Researcher: The target is a bacterial cysteine-rich CPCC domain-containing protein, or possibly one domain of it.

Its sequence is: MATEKYTCPCCGYKTLDKEPPGTNLICEICFWEDDYGQFLYPDEEGGANVYSLRQGQDKFQNGINVNRQPTEHDVRDPNWKPLSG

The starting design, a 67-residue minibinder, is: SVLSDKEAREIYIMMVKAYEKKARDKIEARGGLSDDEKRAIIHEIHKERNADVRKFHEAHEAANAAQ

The predicted pose of the binder on its target:
Amino acid sequence: MATEKYTCPCCGYKTLDKEPPGTNLICEICFWEDDYGQFLYPDEEGGANVYSLRQGQDKFQNGINVNRQPTEHDVRDPNWKPLSG
Amino acid sequence: SVLSDKEAREIYIMMVKAYEKKARDKIEARGGLSDDEKRAIIHEIHKERNADVRKFHEAHEAANAAQ
């Protein structure tokens, strides 16, 4: 079977080779780096990513910070949702 | 004593600022670095910070569970 992919906290696509949080892997779709501190404190800027996790989710939803466009072959986690509030 | 979640967040913020200073000091001490070299230093410092944040968070959670 193909290697399991895990959900990017920022865009919801299953792109990461290890389960977040804190892998330091970079999502190939939205370019978010899986920063442990920014996962725990999703409104904190200035980690591995200049913007916070919540800001990153909002940017991706608006078509910003897209490294590559998702295709029909990409899998988005049906249980993933953006942070509330 | 056991820290509140607010106090833990404030310590996290202090850790972020300390590691930002460490990155700046390292970049300034070397001098003449390209943008790519600066980004590499920043990336490595962020990995170090996240390791410390994980240790701190796990200790905080363990202390809370023991209450």

What is the site like?

Modeller: A target helix presents Tyr36, Gly37 and Leu40, with Tyr41 just beyond. Around it lie the acidic Glu33, Asp35 and Glu44, and glycine-containing loops. The binder meets this surface with two helices. All structures and outcomes here are computed, so they are plausible estimates rather than measurements.

Researcher: Each round substitutes binder residues in the running best, initially the starting design. Does Tyr12 to Met cost us any binding?

Modeller: Yes, binding is predicted to drop. Tyr12, on the binder's first helix, rests against the target's Gly37, Tyr41 and Glu44. The variant has no reliable placement, so its contacts are unknown, but a flexible methionine may be a poor replacement for that broad ring.

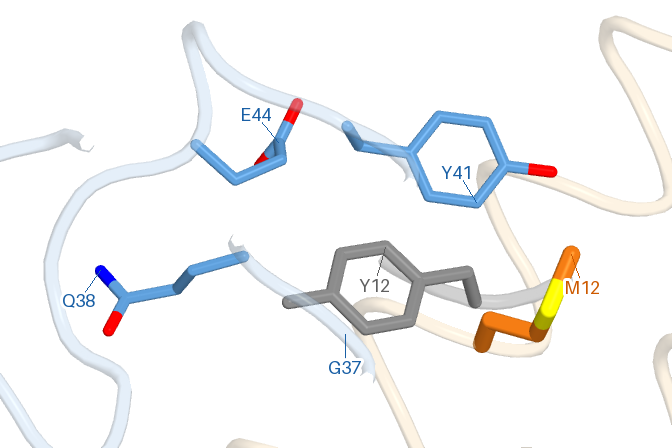
Tyr12 to Met near target Gly37, Tyr41 and Glu44, with the old side chain gray, the new one orange and target residues blue. Here and below, any dashes link polar atoms that lie close in one sampled model; a bond that most other predictions lack is treated as absent in the text.

Researcher: True or false: combining Tyr12 to Ile, Arg49 to Glu and Arg54 to His makes a weaker binder.

Modeller: True, it is predicted to be weaker, with an uncertain pose. Besides losing the Tyr12 ring, it changes two anchors on the second helix. Arg49 forms a salt bridge with target Asp35, which glutamate would probably repel, and Arg54 contacts the target's Pro21 backbone and Tyr36. No single substitution can be blamed.

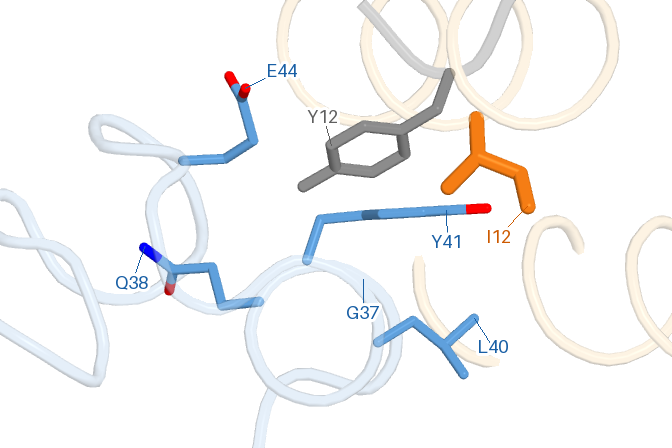
Tyr12 to Ile beside target Gly37, Tyr41 and Glu44.

Researcher: Characterise the outcome of Arg9 to Val, Tyr12 to Lys and Arg49 to Lys.

Modeller: Predicted binding is impaired. Arg9 lies against target Tyr41 and pairs with target Glu44, a salt bridge valine cannot make. Lysine removes the ring at position 12 but keeps the charge at 49. The variant cannot be placed confidently, and this round does not separate the effects.

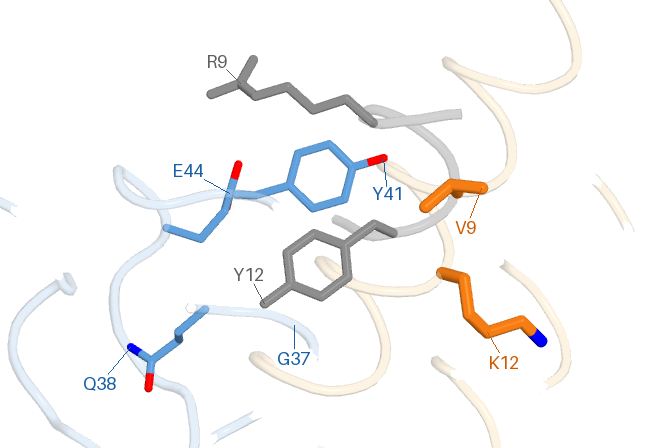
Tyr12 to Lys and Arg9 to Val beside target Gly37, Tyr41 and Glu44.

Researcher: True or false: His57 to Trp would boost affinity.

Modeller: False; predicted affinity goes down. His57, on the second helix, sits against the target's Tyr36 and Leu40. Tryptophan might seem suited to such hydrophobic neighbours, but no dependable pose emerges. Its double ring may be too large here.

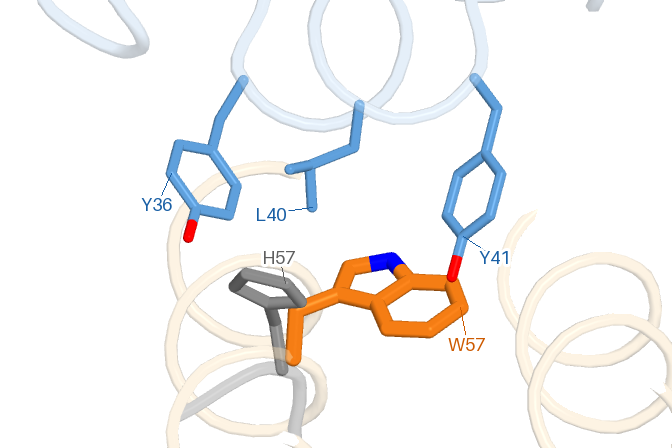
His57 to Trp, laid onto the earlier design's pose, near target Tyr36, Leu40 and Tyr41.

Researcher: Is His43 to Pro, with Asn50 to His and Arg54 to Phe, an upgrade?

Modeller: No, a predicted downgrade, with no settled placement. The original residues hydrogen-bond to the target's Glu33, Asp35 and Pro21 backbone, respectively. Phenylalanine's side chain cannot donate such a bond and proline may distort the second helix, so there are several possible causes.

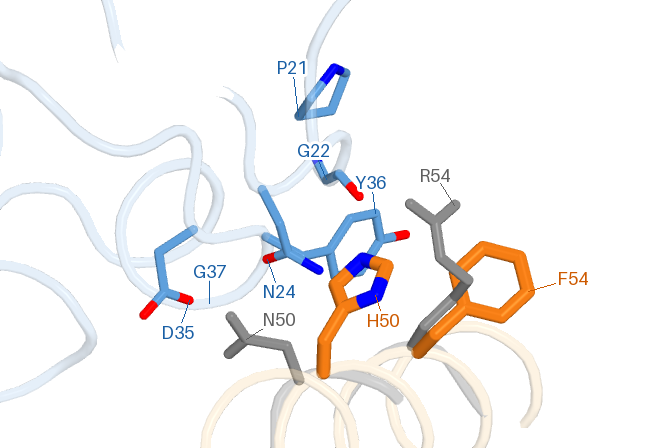
Asn50 to His and Arg54 to Phe near target Pro21, Asp35 and Tyr36.

Researcher: Does Arg9 to Asn alone cost us anything?

Modeller: Yes, modelled binding falls and the pose is unreliable. Short, neutral asparagine cannot reproduce arginine's salt bridge to target Glu44, and it probably covers less of target Tyr41.

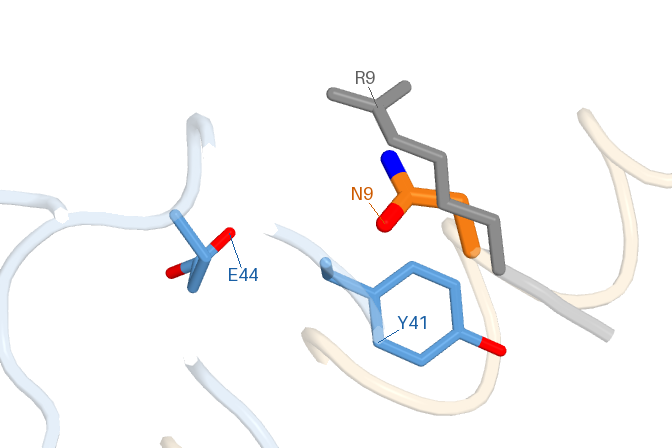
Arg9 to Asn beside target Tyr41 and Glu44.

Researcher: True or false: Ile13 to His, Val16 to Ala and Asn50 to His together weaken the binder.

Modeller: True, weaker binding is expected. Ile13 leans on target Glu44, Val16 grazes target Gly46, and Asn50 engages target Asp35 and Tyr36. The new contacts are uncertain. Both variants carrying His50 fare worse, though neither isolates it.

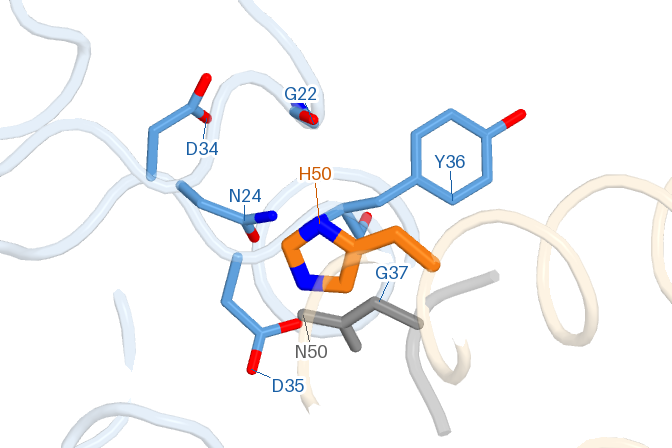
Asn50 to His among target Asn24, Asp35, Tyr36 and Gly37.

Researcher: Characterise the outcome of Arg49 to Lys by itself.

Modeller: Predicted binding is greatly improved, and this becomes the running best. Lysine keeps the salt bridge to target Asp35, while binder Asn50 gains a hydrogen bond to the target's Gly37 backbone. The smaller charged group may let the second helix seat better. Its earlier companions, Val9 and Lys12, apparently masked the benefit.

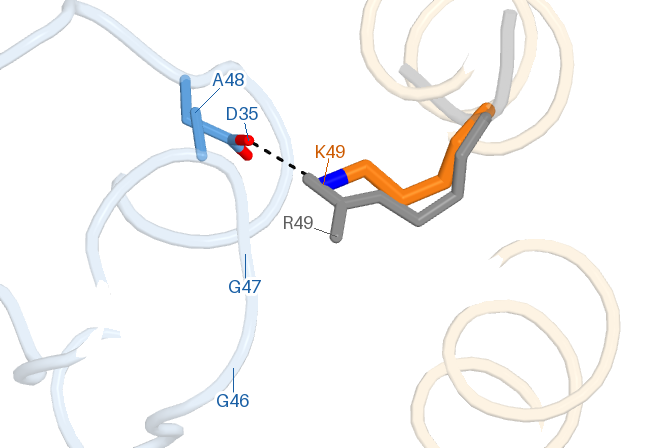
Arg49 to Lys near target Asp35, Gly47 and Ala48.

Researcher: True or false: Lys17 to Pro would raise affinity.

Modeller: False; computed affinity falls sharply, leaving no trustworthy pose. Lys17 has no consistent target contact, but it lies within the first helix. Proline lacks the backbone hydrogen that helical bonding needs, so it probably disturbs the support for binder Arg9 and Tyr12.

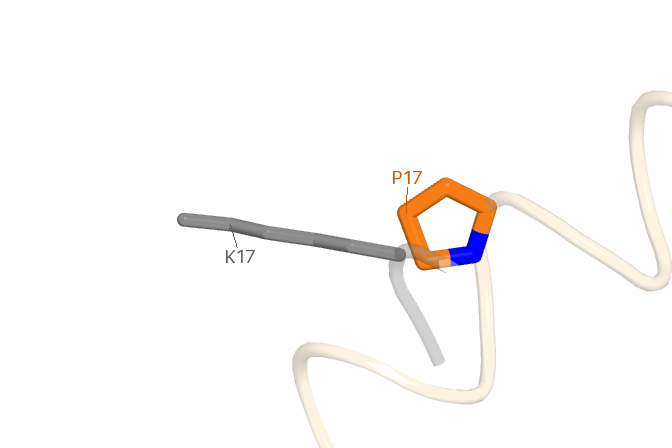
Lys17 to Pro, with no target residue close enough to draw.

Researcher: Is Ile13 to Leu an upgrade?

Modeller: Yes, a predicted upgrade, and Leu13 joins Lys49 in the running best. Both side chains rest on target Glu44, so the contacts do not explain the gain. Leucine generally suits helices better than beta-branched isoleucine, which may contribute.

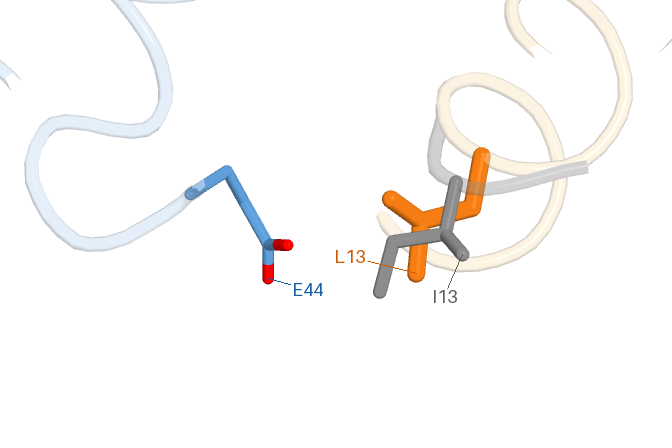
Ile13 to Leu beside target Glu44.

Researcher: Do Tyr12 to Ile, Glu20 to Arg and His57 to Tyr cost us binding?

Modeller: Yes, the predicted loss is large, and the placement is unresolved. Glu20 only brushes target Gly46, whereas Tyr12 and His57 cover the patch around target Tyr41 and Tyr36. Changing both rings could spoil that fit, although the arginine may also matter.

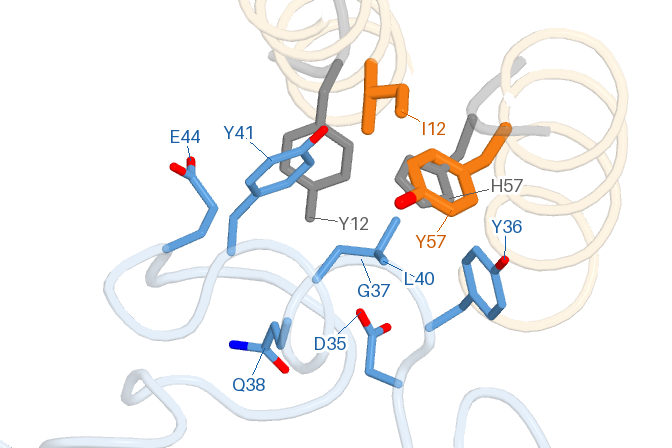
Tyr12 to Ile and His57 to Tyr near target Tyr36, Leu40, Tyr41 and Glu44.

Researcher: True or false: Asn50 to Phe makes a weaker binder.

Modeller: True, far weaker in the prediction, with no credible pose. Asn50 nestles against the target's Asp35 and Tyr36, hydrogen-bonding to that aspartate and the target's Gly37 backbone. Phenylalanine cannot make those bonds and probably crowds this polar spot.

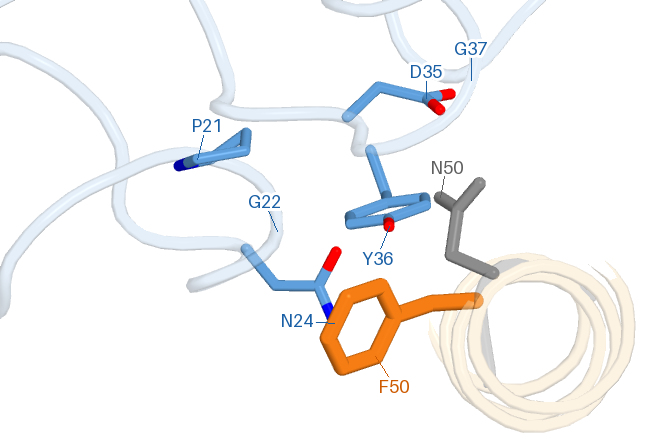
Asn50 to Phe among target Asn24, Asp35, Tyr36 and Gly37.

Researcher: Characterise the outcome of Arg9 to Lys, Arg24 to Lys and Lys49 to Met.

Modeller: Modelled binding improves, and all three enter the running best. Lys9 keeps arginine's contact with target Tyr41 and its salt bridge to target Glu44, and now also lies along that glutamate. Binder position 24 has no lasting contact either way. Met49 gives up the bridge to target Asp35 and settles against target Gly47.

Binder Asn50 trades its hydrogen bonds to target Asp35 and Gly37 for bonds to the target's Asn24 and Gly22 backbone, while binder Tyr12 loses touch with target Glu44. The salt bridge at 49 appears dispensable in this setting, but credit belongs to the set.

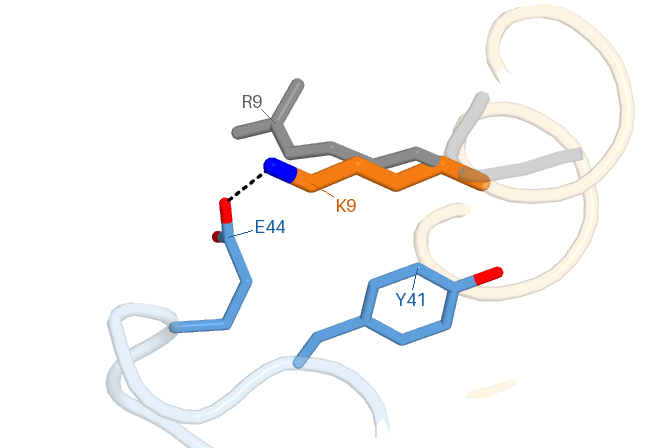
Arg9 to Lys beside target Tyr41 and Glu44.

Researcher: True or false: Lys9 to Asn, Tyr12 to Gln and Arg54 to His would boost affinity.

Modeller: False; expected affinity drops steeply, and the pose is in doubt. The set removes the charge facing target Glu44, the ring over target Gly37 and Tyr41, and the long donor reaching the target's Pro21 backbone. Being polar is probably not enough to fill those roles.

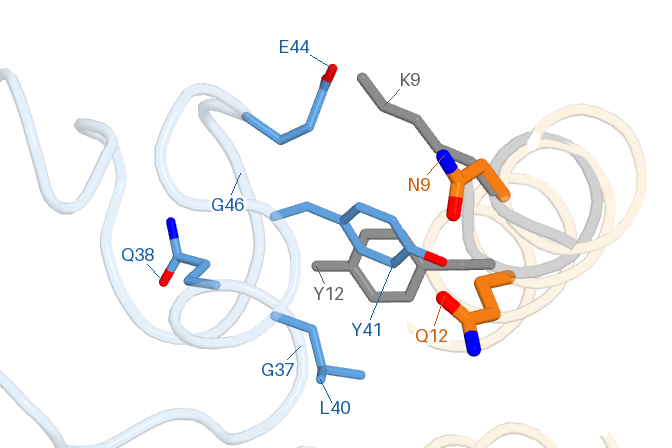
Tyr12 to Gln and Lys9 to Asn, laid onto the earlier design's pose, near target Gly37, Tyr41 and Glu44.

Researcher: Is Lys9 to Met, with His46 to Asn and Lys47 to Ser, an upgrade?

Modeller: No, a computed downgrade. Met9 still meets target Tyr41 but loses target Glu44. On the second helix, Asn46 keeps target Ala48 but lacks histidine's packing and backbone hydrogen bond at target Gly47. Ser47 only skims target Asn24, where lysine lay against it.

Binder Met49 and Asn50 also lose target Gly47 and Gly22, respectively. New hydrogen bonds from binder His43 and Asn50 to the target backbone apparently do not compensate.

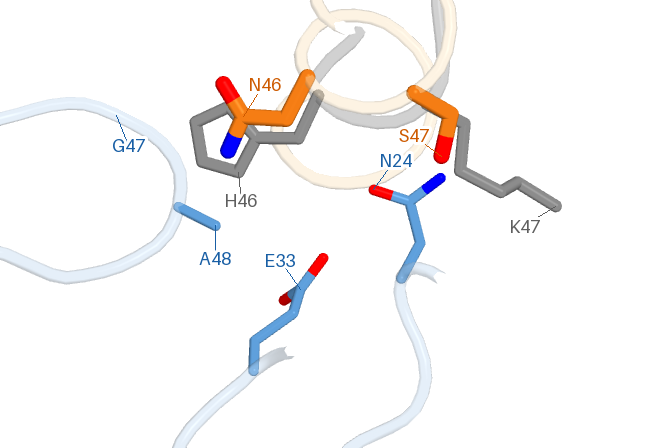
His46 to Asn and Lys47 to Ser near target Asn24, Gly47 and Ala48.

Researcher: Does Glu61 to Leu cost us anything?

Modeller: No cost; predicted binding holds about level, and the running best keeps Glu61. Neither side chain makes a persistent target contact from this spot late in the second helix, which probably explains the tolerance.

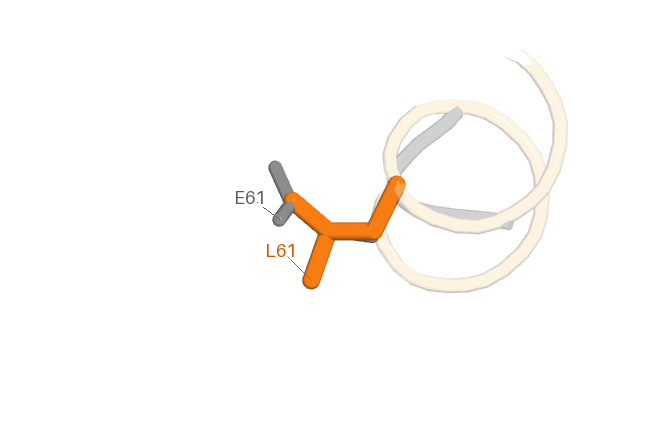
Glu61 to Leu, with no target residue near enough to show.

Researcher: True or false: Asp5 to Pro, Lys17 to Pro and Met49 to Arg weaken the binder.

Modeller: True, it is predicted to be much weaker, with no clear placement. Neither proline replaces a steady contact, but Pro17 was already damaging alone, presumably by disrupting the helix. Arginine also replaces the methionine resting on target Gly47, though its share of the loss is unknown.

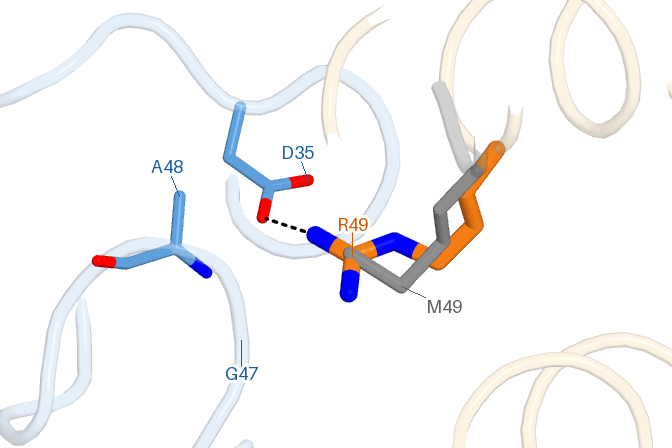
Met49 to Arg near target Asp35, Gly47 and Ala48.

Researcher: Characterise the outcome of Val16 to Leu.

Modeller: Predicted binding is impaired, so Val16 stays. Valine only grazes the target's Gly46 and Gly47. Leucine makes fuller contact with Gly46, and binder Tyr12 regains target Glu44. However, binder Met49 loses target Gly47, and binder Asn50 loses its packing and hydrogen bond at target Gly22. Extra bulk on the first helix may unseat the second.

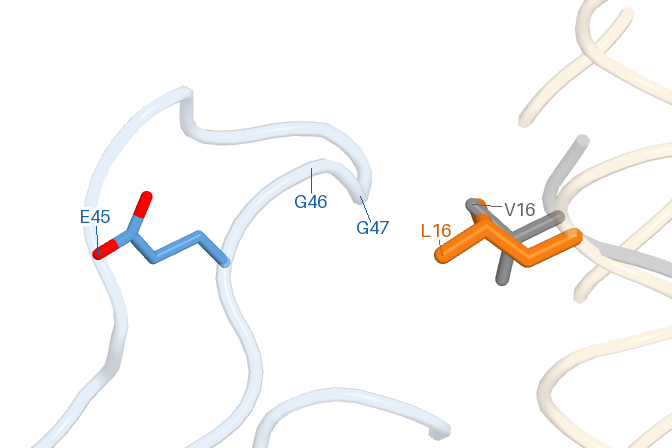
Val16 to Leu beside target Glu45, Gly46 and Gly47.

Researcher: Which design is best overall?

Modeller: The one carrying Lys9, Leu13, Lys24 and Met49. It has a confidently modelled interface and is predicted to bind far better than the start.

Its sequence is: SVLSDKEAKEIYLMMVKAYEKKAKDKIEARGGLSDDEKRAIIHEIHKEMNADVRKFHEAHEAANAAQ

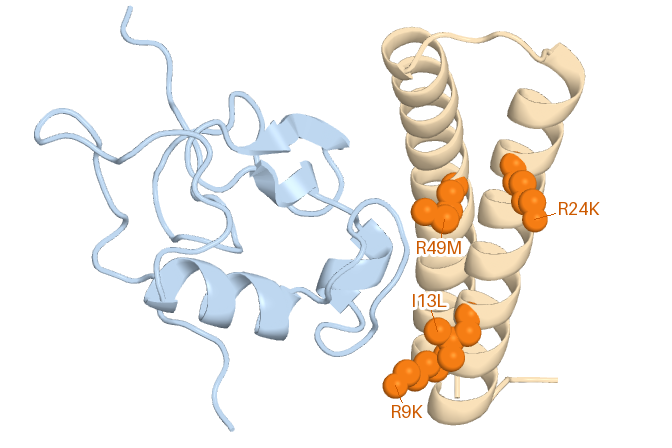
The final complex, with the target pale blue, the binder pale orange and side chains that differ from the start as orange spheres.

Researcher: What does this target want from a binder?

Modeller: On the first helix, the predictions favor a long, positive side chain at 9 for target Glu44 and Tyr41, tyrosine at 12 over target Gly37 and Tyr41, leucine at 13 against target Glu44, and a compact valine at 16.

On the second, they favor lysine over arginine at 49, or methionine there alongside Lys9 and Lys24. Position 50 suits a small hydrogen-bonding asparagine, and 57 a modest ring against target Tyr36 and Leu40. The best design also keeps His43 for target Glu33, His46 for target Gly47, Lys47 for target Asn24, and Arg54 for the target's Pro21 backbone, though these were only changed in groups. Val53, against target Tyr36, was never varied.

The predictions argue against proline within the helices, losing the charge at 9 or the ring at 12, and extra bulk at 16, 50 or 57.